The starting design is a nanobody (VHH) that sits against a potassium uptake protein from Actinomycetes, with its CDR3 loop running along a target strand and its CDR2 loop covering a largely hydrophobic patch beside it.

Target: MVIGLGRFGSSLAGELVSRGSEVLAIDSRPDVVQRHADELTHTAVADTTDPESLRQLGVPQFRRAVVAIGTDLEASILTTSLLADFGIPHIWAKATSRQHGRILERVGAHHVVLPEHDMGERVAHLVTGRMLDYIEIEEDFALVKTLTPDEAVDRALGESRLRSKYGVTVVGVKRPGEEFTYATADTVVRKGDILIVAGQKDQVEEFADIT

Starting design: AVQLQASGGGFVQPGGSLRLSCAASGFTSSNRVMGWFRQAPGKEREFVSAIFSFLGLTYYADSVKGRFTISRDNSKNTVYLQMNSLRAEDTATYYCARANYVGLGSEEMQKAMDVWGQGTQVTVSS

All structures and binding effects here are computed predictions, not experimental measurements. Residues are numbered sequentially along each chain, without an antibody numbering scheme.

In CDR3, Val102 and Leu104 form backbone hydrogen bonds with the target strand at Thr43 and Val45, while binder Asn100 and Tyr101 meet a neighbouring helix. In CDR2, Phe52 and Phe54 rest on target Leu24 and His42, and binder Tyr59 holds target Gln56. Each chain has a Leu57, and the two touch. From CDR1, Arg32 reaches target Thr41. Each round makes one substitution in the working design, the best variant so far.

Round 1. What does Phe52Tyr, which adds a hydroxyl in CDR2, do to the design?

Result: It ranks lower, and Phe52 stays. The phenylalanine lies against target Leu24 and His42, whereas tyrosine finds no lasting contact, and binder Ser53 loses its hydrogen bond to His42. The hydroxyl may be hard to accommodate on this mostly nonpolar surface.

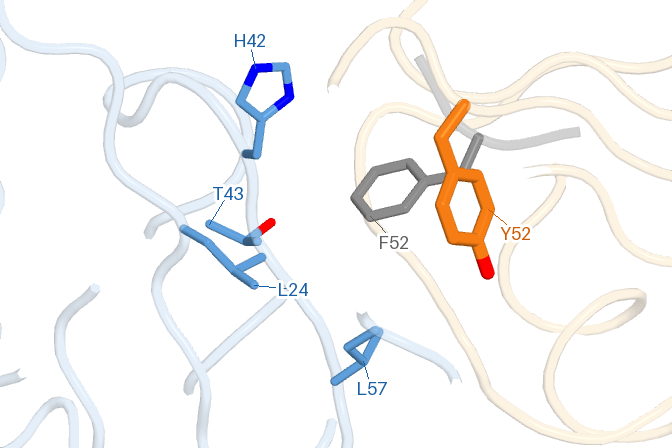
Phe52Tyr near target Leu24, His42 and Leu57, with the old side chain gray, the new one orange and target residues blue. Only one of the repeated predictions is pictured each time, with dashes for its possible hydrogen bonds; the discussion ignores those that don't recur across predictions.

Round 2. How does Phe52Trp fare at the same position?

Result: The variant ranks higher and becomes the working design. Tryptophan keeps target Leu24 and trades His42 for target Leu57, although the hydrogen bond from binder Ser53 again disappears. Its broader ring probably helps by bridging leucines on a strand and a helix.

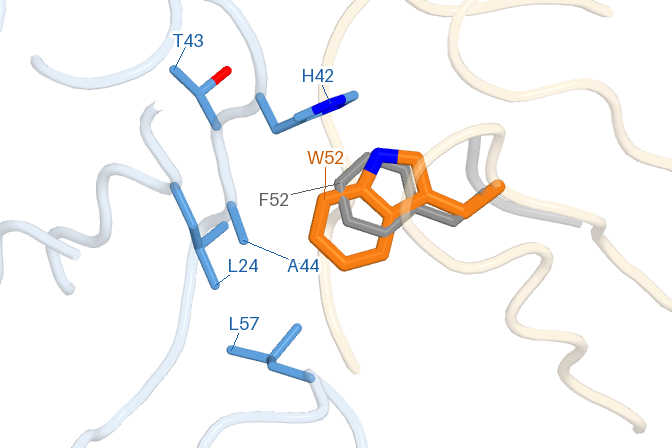
Phe52Trp with target Leu24, His42, Ala44 and Leu57.

Round 3. What follows when Val102Leu lengthens a CDR3 side chain?

Result: Leucine ranks higher and is carried forward. The backbone bonds to target Thr43 and Val45 persist, and both Leu102 and binder Trp52 now touch target Ala44. The extra carbon seems to fill space over that small residue.

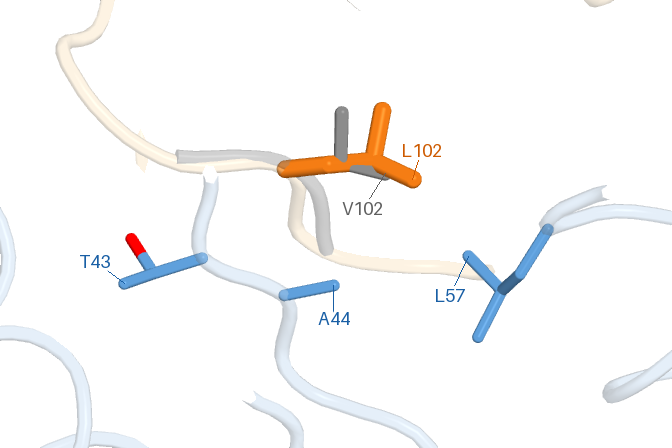
Val102Leu beside target Thr43, Ala44 and Leu57.

Round 4. How does Phe54Tyr in CDR2 compare?

Result: The ranking is about the same, so Phe54 remains. Either ring lies against target Leu24, His42 and Phe62, and the hydroxyl gains no partner on the target.

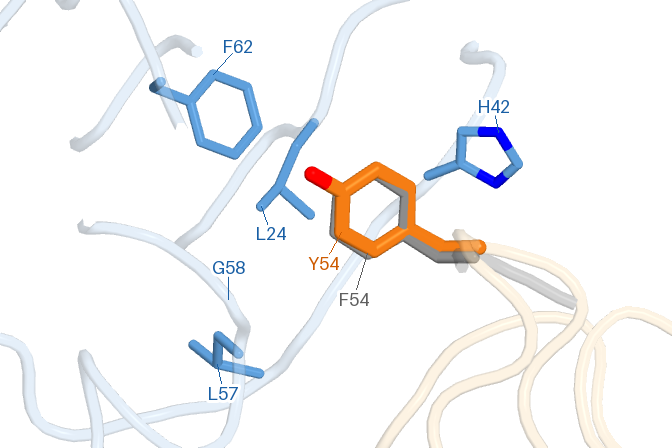
Phe54Tyr among target Leu24, His42 and Phe62.

Round 5. What about Phe54Ser, which puts a small polar side chain there?

Result: This one ranks lower and is set aside. Serine touches and hydrogen-bonds to target His42 but does not reach Leu24 or Phe62, and binder Trp52 leaves target Leu57. New contacts, including some from binder Asn31, apparently fail to make up for the lost hydrophobic cover.

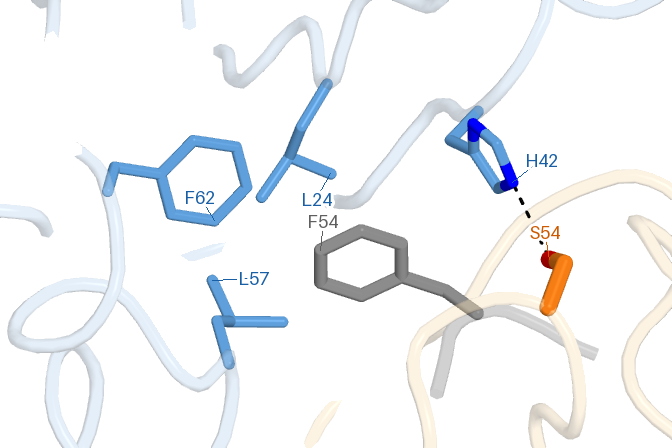
Phe54Ser with target Leu24, His42, Leu57 and Phe62.

Round 6. Where does Tyr59Ser, further along CDR2, place the design?

Result: It ranks far lower, and Tyr59 is kept. Tyrosine leans on target Gln56 and hydrogen-bonds to its backbone, while serine makes no stable contact. Binder Leu104 also loses its backbone bond to target Val45 and its packing against Ala46 and Gln56, suggesting that Tyr59 helps seat CDR3.

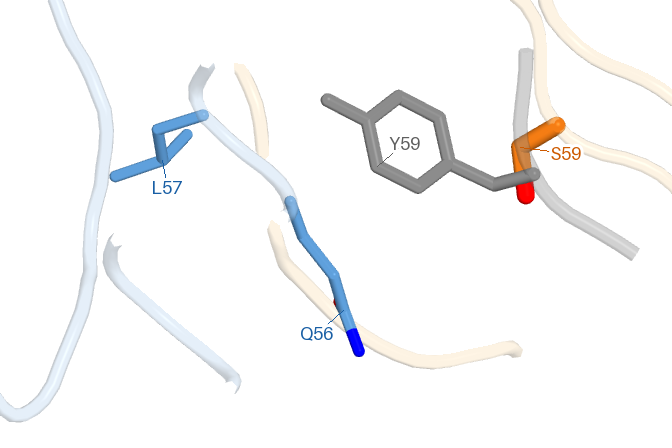
Tyr59Ser beside target Gln56 and Leu57.

Round 7. What is the effect of Phe54His, with its smaller, more polar ring?

Result: The two rank about level, and the working design keeps Phe54. Histidine preserves the contacts with target Leu24, His42 and Phe62 and adds a hydrogen bond to the backbone of target Leu57, while binder Ser53 regains its bond to His42. Taken with tyrosine and serine, this suggests that a ring spanning the patch matters more than added hydrogen bonds.

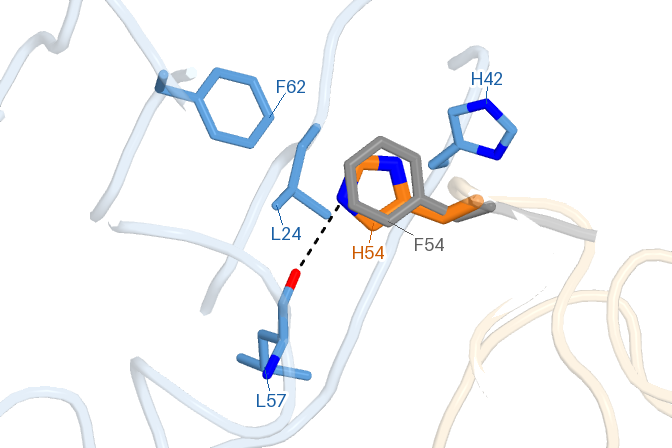
Phe54His among target Leu24, His42, Leu57 and Phe62.

Round 8. How does the design respond to Leu104Pro in CDR3?

Result: Proline ranks far lower and is dropped. Leucine makes a backbone bond with target Val45 and nestles against Ala46, Ser53, Gln56 and Leu57, where strand meets helix. Proline merely touches Val45. It has no amide hydrogen to donate and little reach, which probably explains the loss of both pairing and packing.

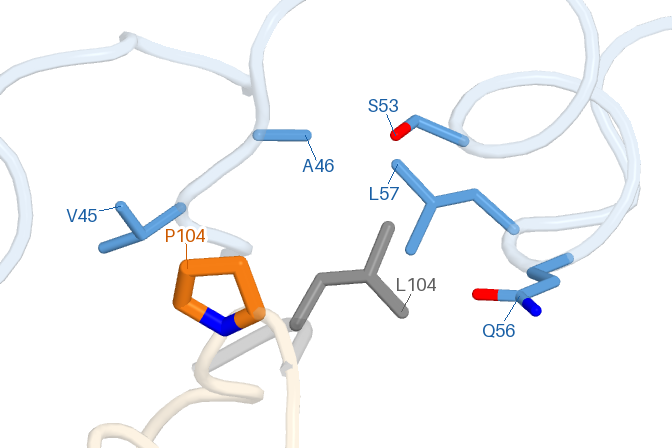
Leu104Pro with target Val45, Ala46, Ser53, Gln56 and Leu57.

Round 9. What does Leu104Trp do in that spot?

Result: It ranks lower, leaving Leu104 in place. Tryptophan retains the backbone bond and most of the packing, and it hydrogen-bonds to target Ser53, but it loses target Leu57. Leucine's shape appears to suit this groove better than a wide, rigid ring.

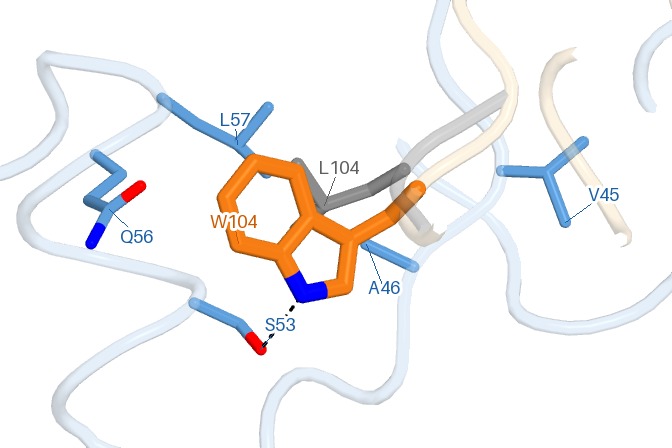
Leu104Trp near target Val45, Ser53, Gln56 and Leu57.

Round 10. What happens when Gly103Tyr adds a side chain between the CDR3 leucines?

Result: The design ranks higher, and Tyr103 joins the working design. Glycine only grazes target Val45, whereas tyrosine lies against both Val45 and Pro30 of the nearby helix. Covering these nonpolar side chains is the likely benefit.

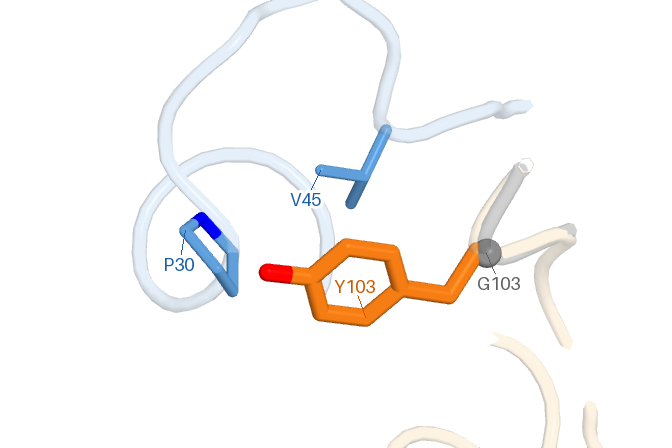
Gly103Tyr beside target Pro30 and Val45.

Round 11. How does an aromatic ring fare in Leu102Phe?

Result: Phenylalanine ranks lower, so Leu102 stays. The backbone bonds and the contact with target Ala44 survive, and the ring reaches target Leu57, but binder Leu104 loses that same residue. The larger side chain may be crowding its neighbour.

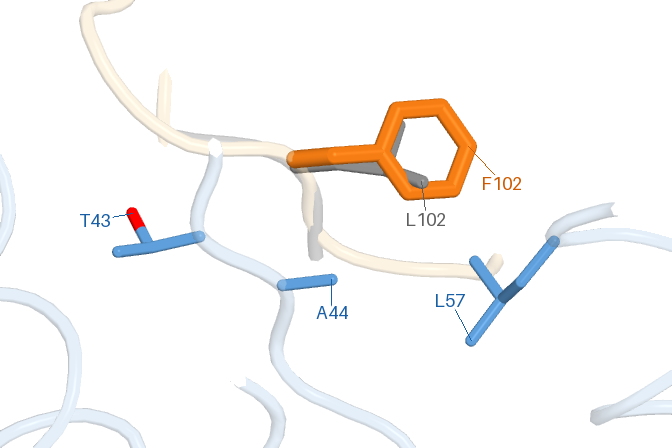
Leu102Phe with target Thr43, Ala44 and Leu57.

Round 12. What comes of Tyr103Ile, which exchanges a ring for a branched chain?

Result: The variant ranks lower, and Tyr103 is retained. Isoleucine touches target Val45 but misses Pro30, and binder Leu104 loses its backbone bond along with its contacts to target Ala46 and Ser53. Shorter reach and branching close to the backbone may both contribute.

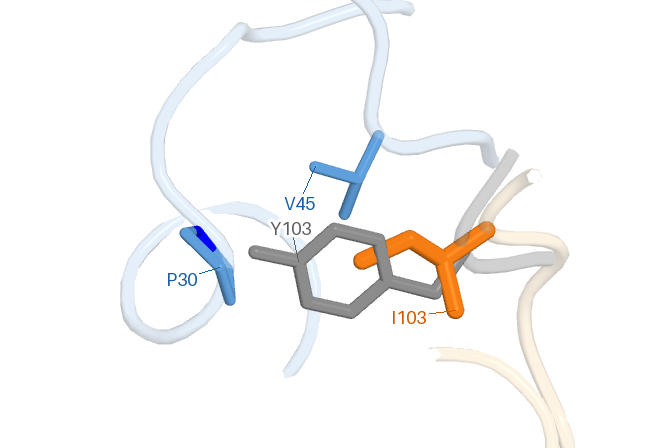
Tyr103Ile beside target Pro30 and Val45.

Round 13. Where does Leu57Phe in the binder's CDR2 rank?

Result: Its rank is essentially unchanged, and the binder keeps its leucine. Phenylalanine still meets target Leu57 and extends to Gly58 in the adjoining loop, with no evident benefit.

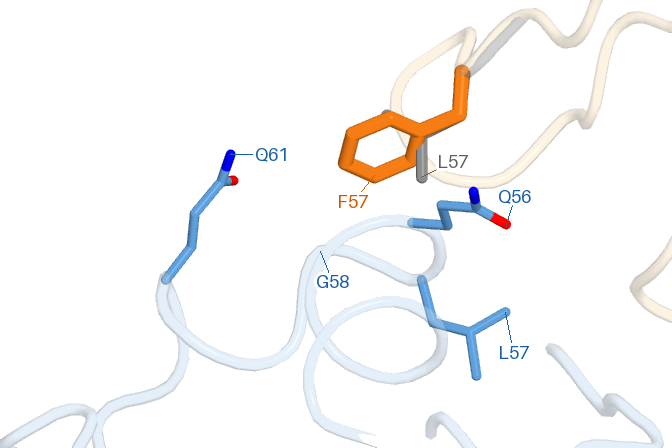
Binder Leu57Phe near target Gln56, Leu57, Gly58 and Gln61.

Round 14. With Tyr103 now present, what does Leu102Val do?

Result: Valine ranks lower and is not adopted. Backbone pairing holds, but neither this residue nor binder Trp52 touches target Ala44 any longer. This mirrors round 3 and supports the idea that covering Ala44 is useful.

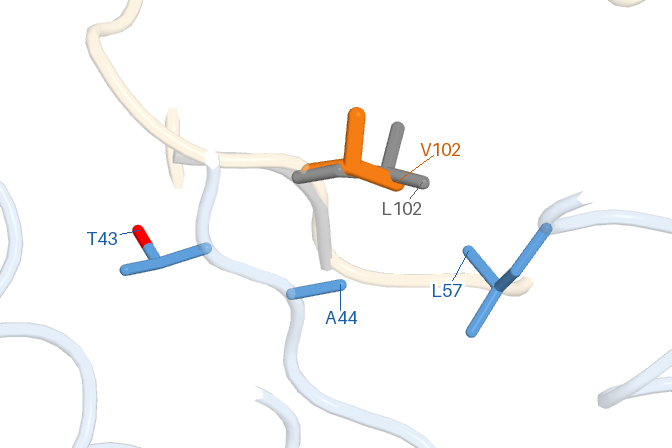
Leu102Val with target Thr43, Ala44 and Leu57.

Round 15. How does Leu102Glu, which introduces a negative charge, compare?

Result: Glutamate ranks far lower, and Leu102 again remains. It keeps the backbone bonds and the contact with target Ala44. Elsewhere, binder Leu104 loses target Ala46 and binder Tyr101 gains a hydrogen bond to target Gln34. These shifts hardly explain so large a fall; the cost of burying a charge in nonpolar surroundings is a plausible cause.

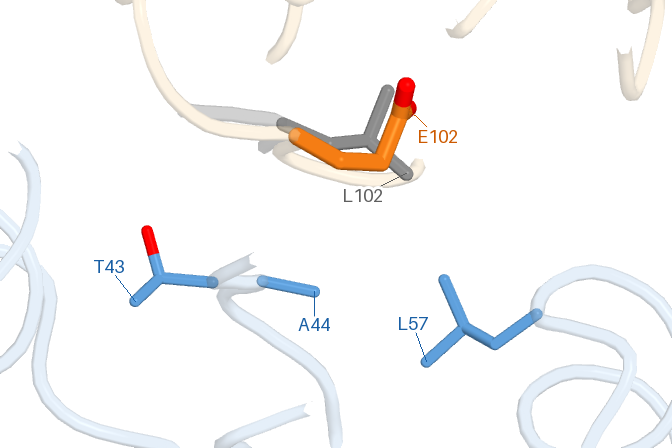
Leu102Glu beside target Thr43, Ala44 and Leu57.

Round 16. What is the outcome of Leu57Trp in the binder?

Result: It ranks lower, and the working design is unchanged. Tryptophan touches target Gly58 but gives up target Leu57, which both leucine and phenylalanine reach. It may be too bulky to keep that hydrophobic contact.

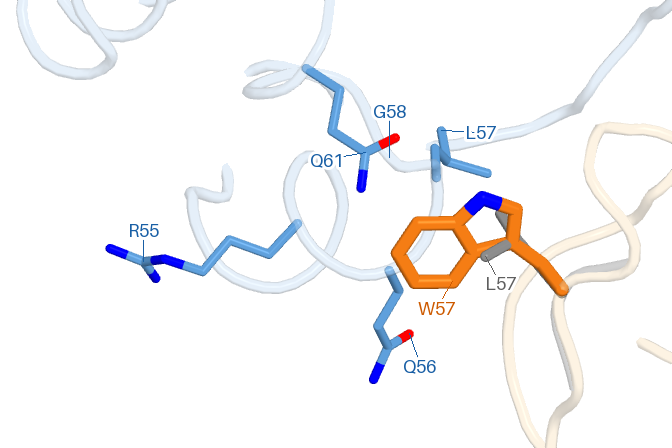
Binder Leu57Trp near target Gln56, Leu57, Gly58 and Gln61.

The best design of the series is Phe52Trp/Val102Leu/Gly103Tyr. It ranks far higher than the start, and its interface is predicted with confidence.

Final design: AVQLQASGGGFVQPGGSLRLSCAASGFTSSNRVMGWFRQAPGKEREFVSAIWSFLGLTYYADSVKGRFTISRDNSKNTVYLQMNSLRAEDTATYYCARANYLYLGSEEMQKAMDVWGQGTQVTVSS

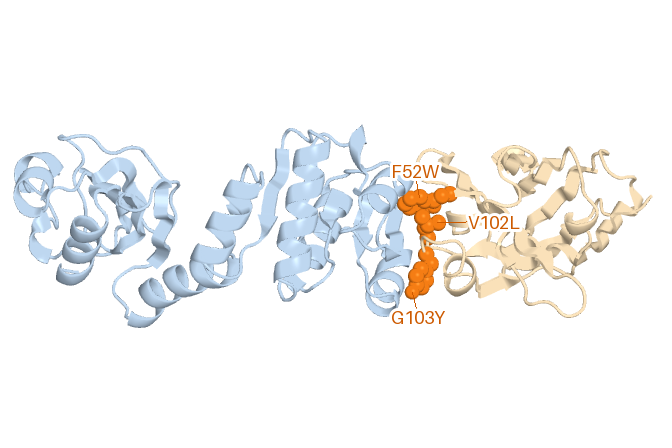
The whole final complex, with the target pale blue, the binder pale orange and the side chains of Phe52Trp/Val102Leu/Gly103Tyr as orange spheres.

Against this target, the predictions favor a CDR3 that pairs its backbone with Thr43 and Val45 through binder positions 102 and 104. Leucine is preferred at both, covering target Ala44 from 102 and filling the groove between strand and helix from 104. Between them, a tyrosine at 103 spans target Pro30 and Val45. Binder Asn100, bonded to target Asp38, and binder Tyr101, lying across helix and strand, also carry the interface, though neither is varied here.

In CDR2, the predictions favor tryptophan at 52 to bridge target Leu24 and Leu57, an aromatic ring at 54 over target Leu24, His42 and Phe62, leucine or phenylalanine at binder position 57, and tyrosine at 59 against target Gln56. They weigh most heavily against glutamate at 102, proline at 104 and serine at 59. They also disfavor tyrosine at 52, side chains too short for their patch at 54, 102 or 103, and rings that appear oversized, namely phenylalanine at 102 and tryptophan at 57 or 104.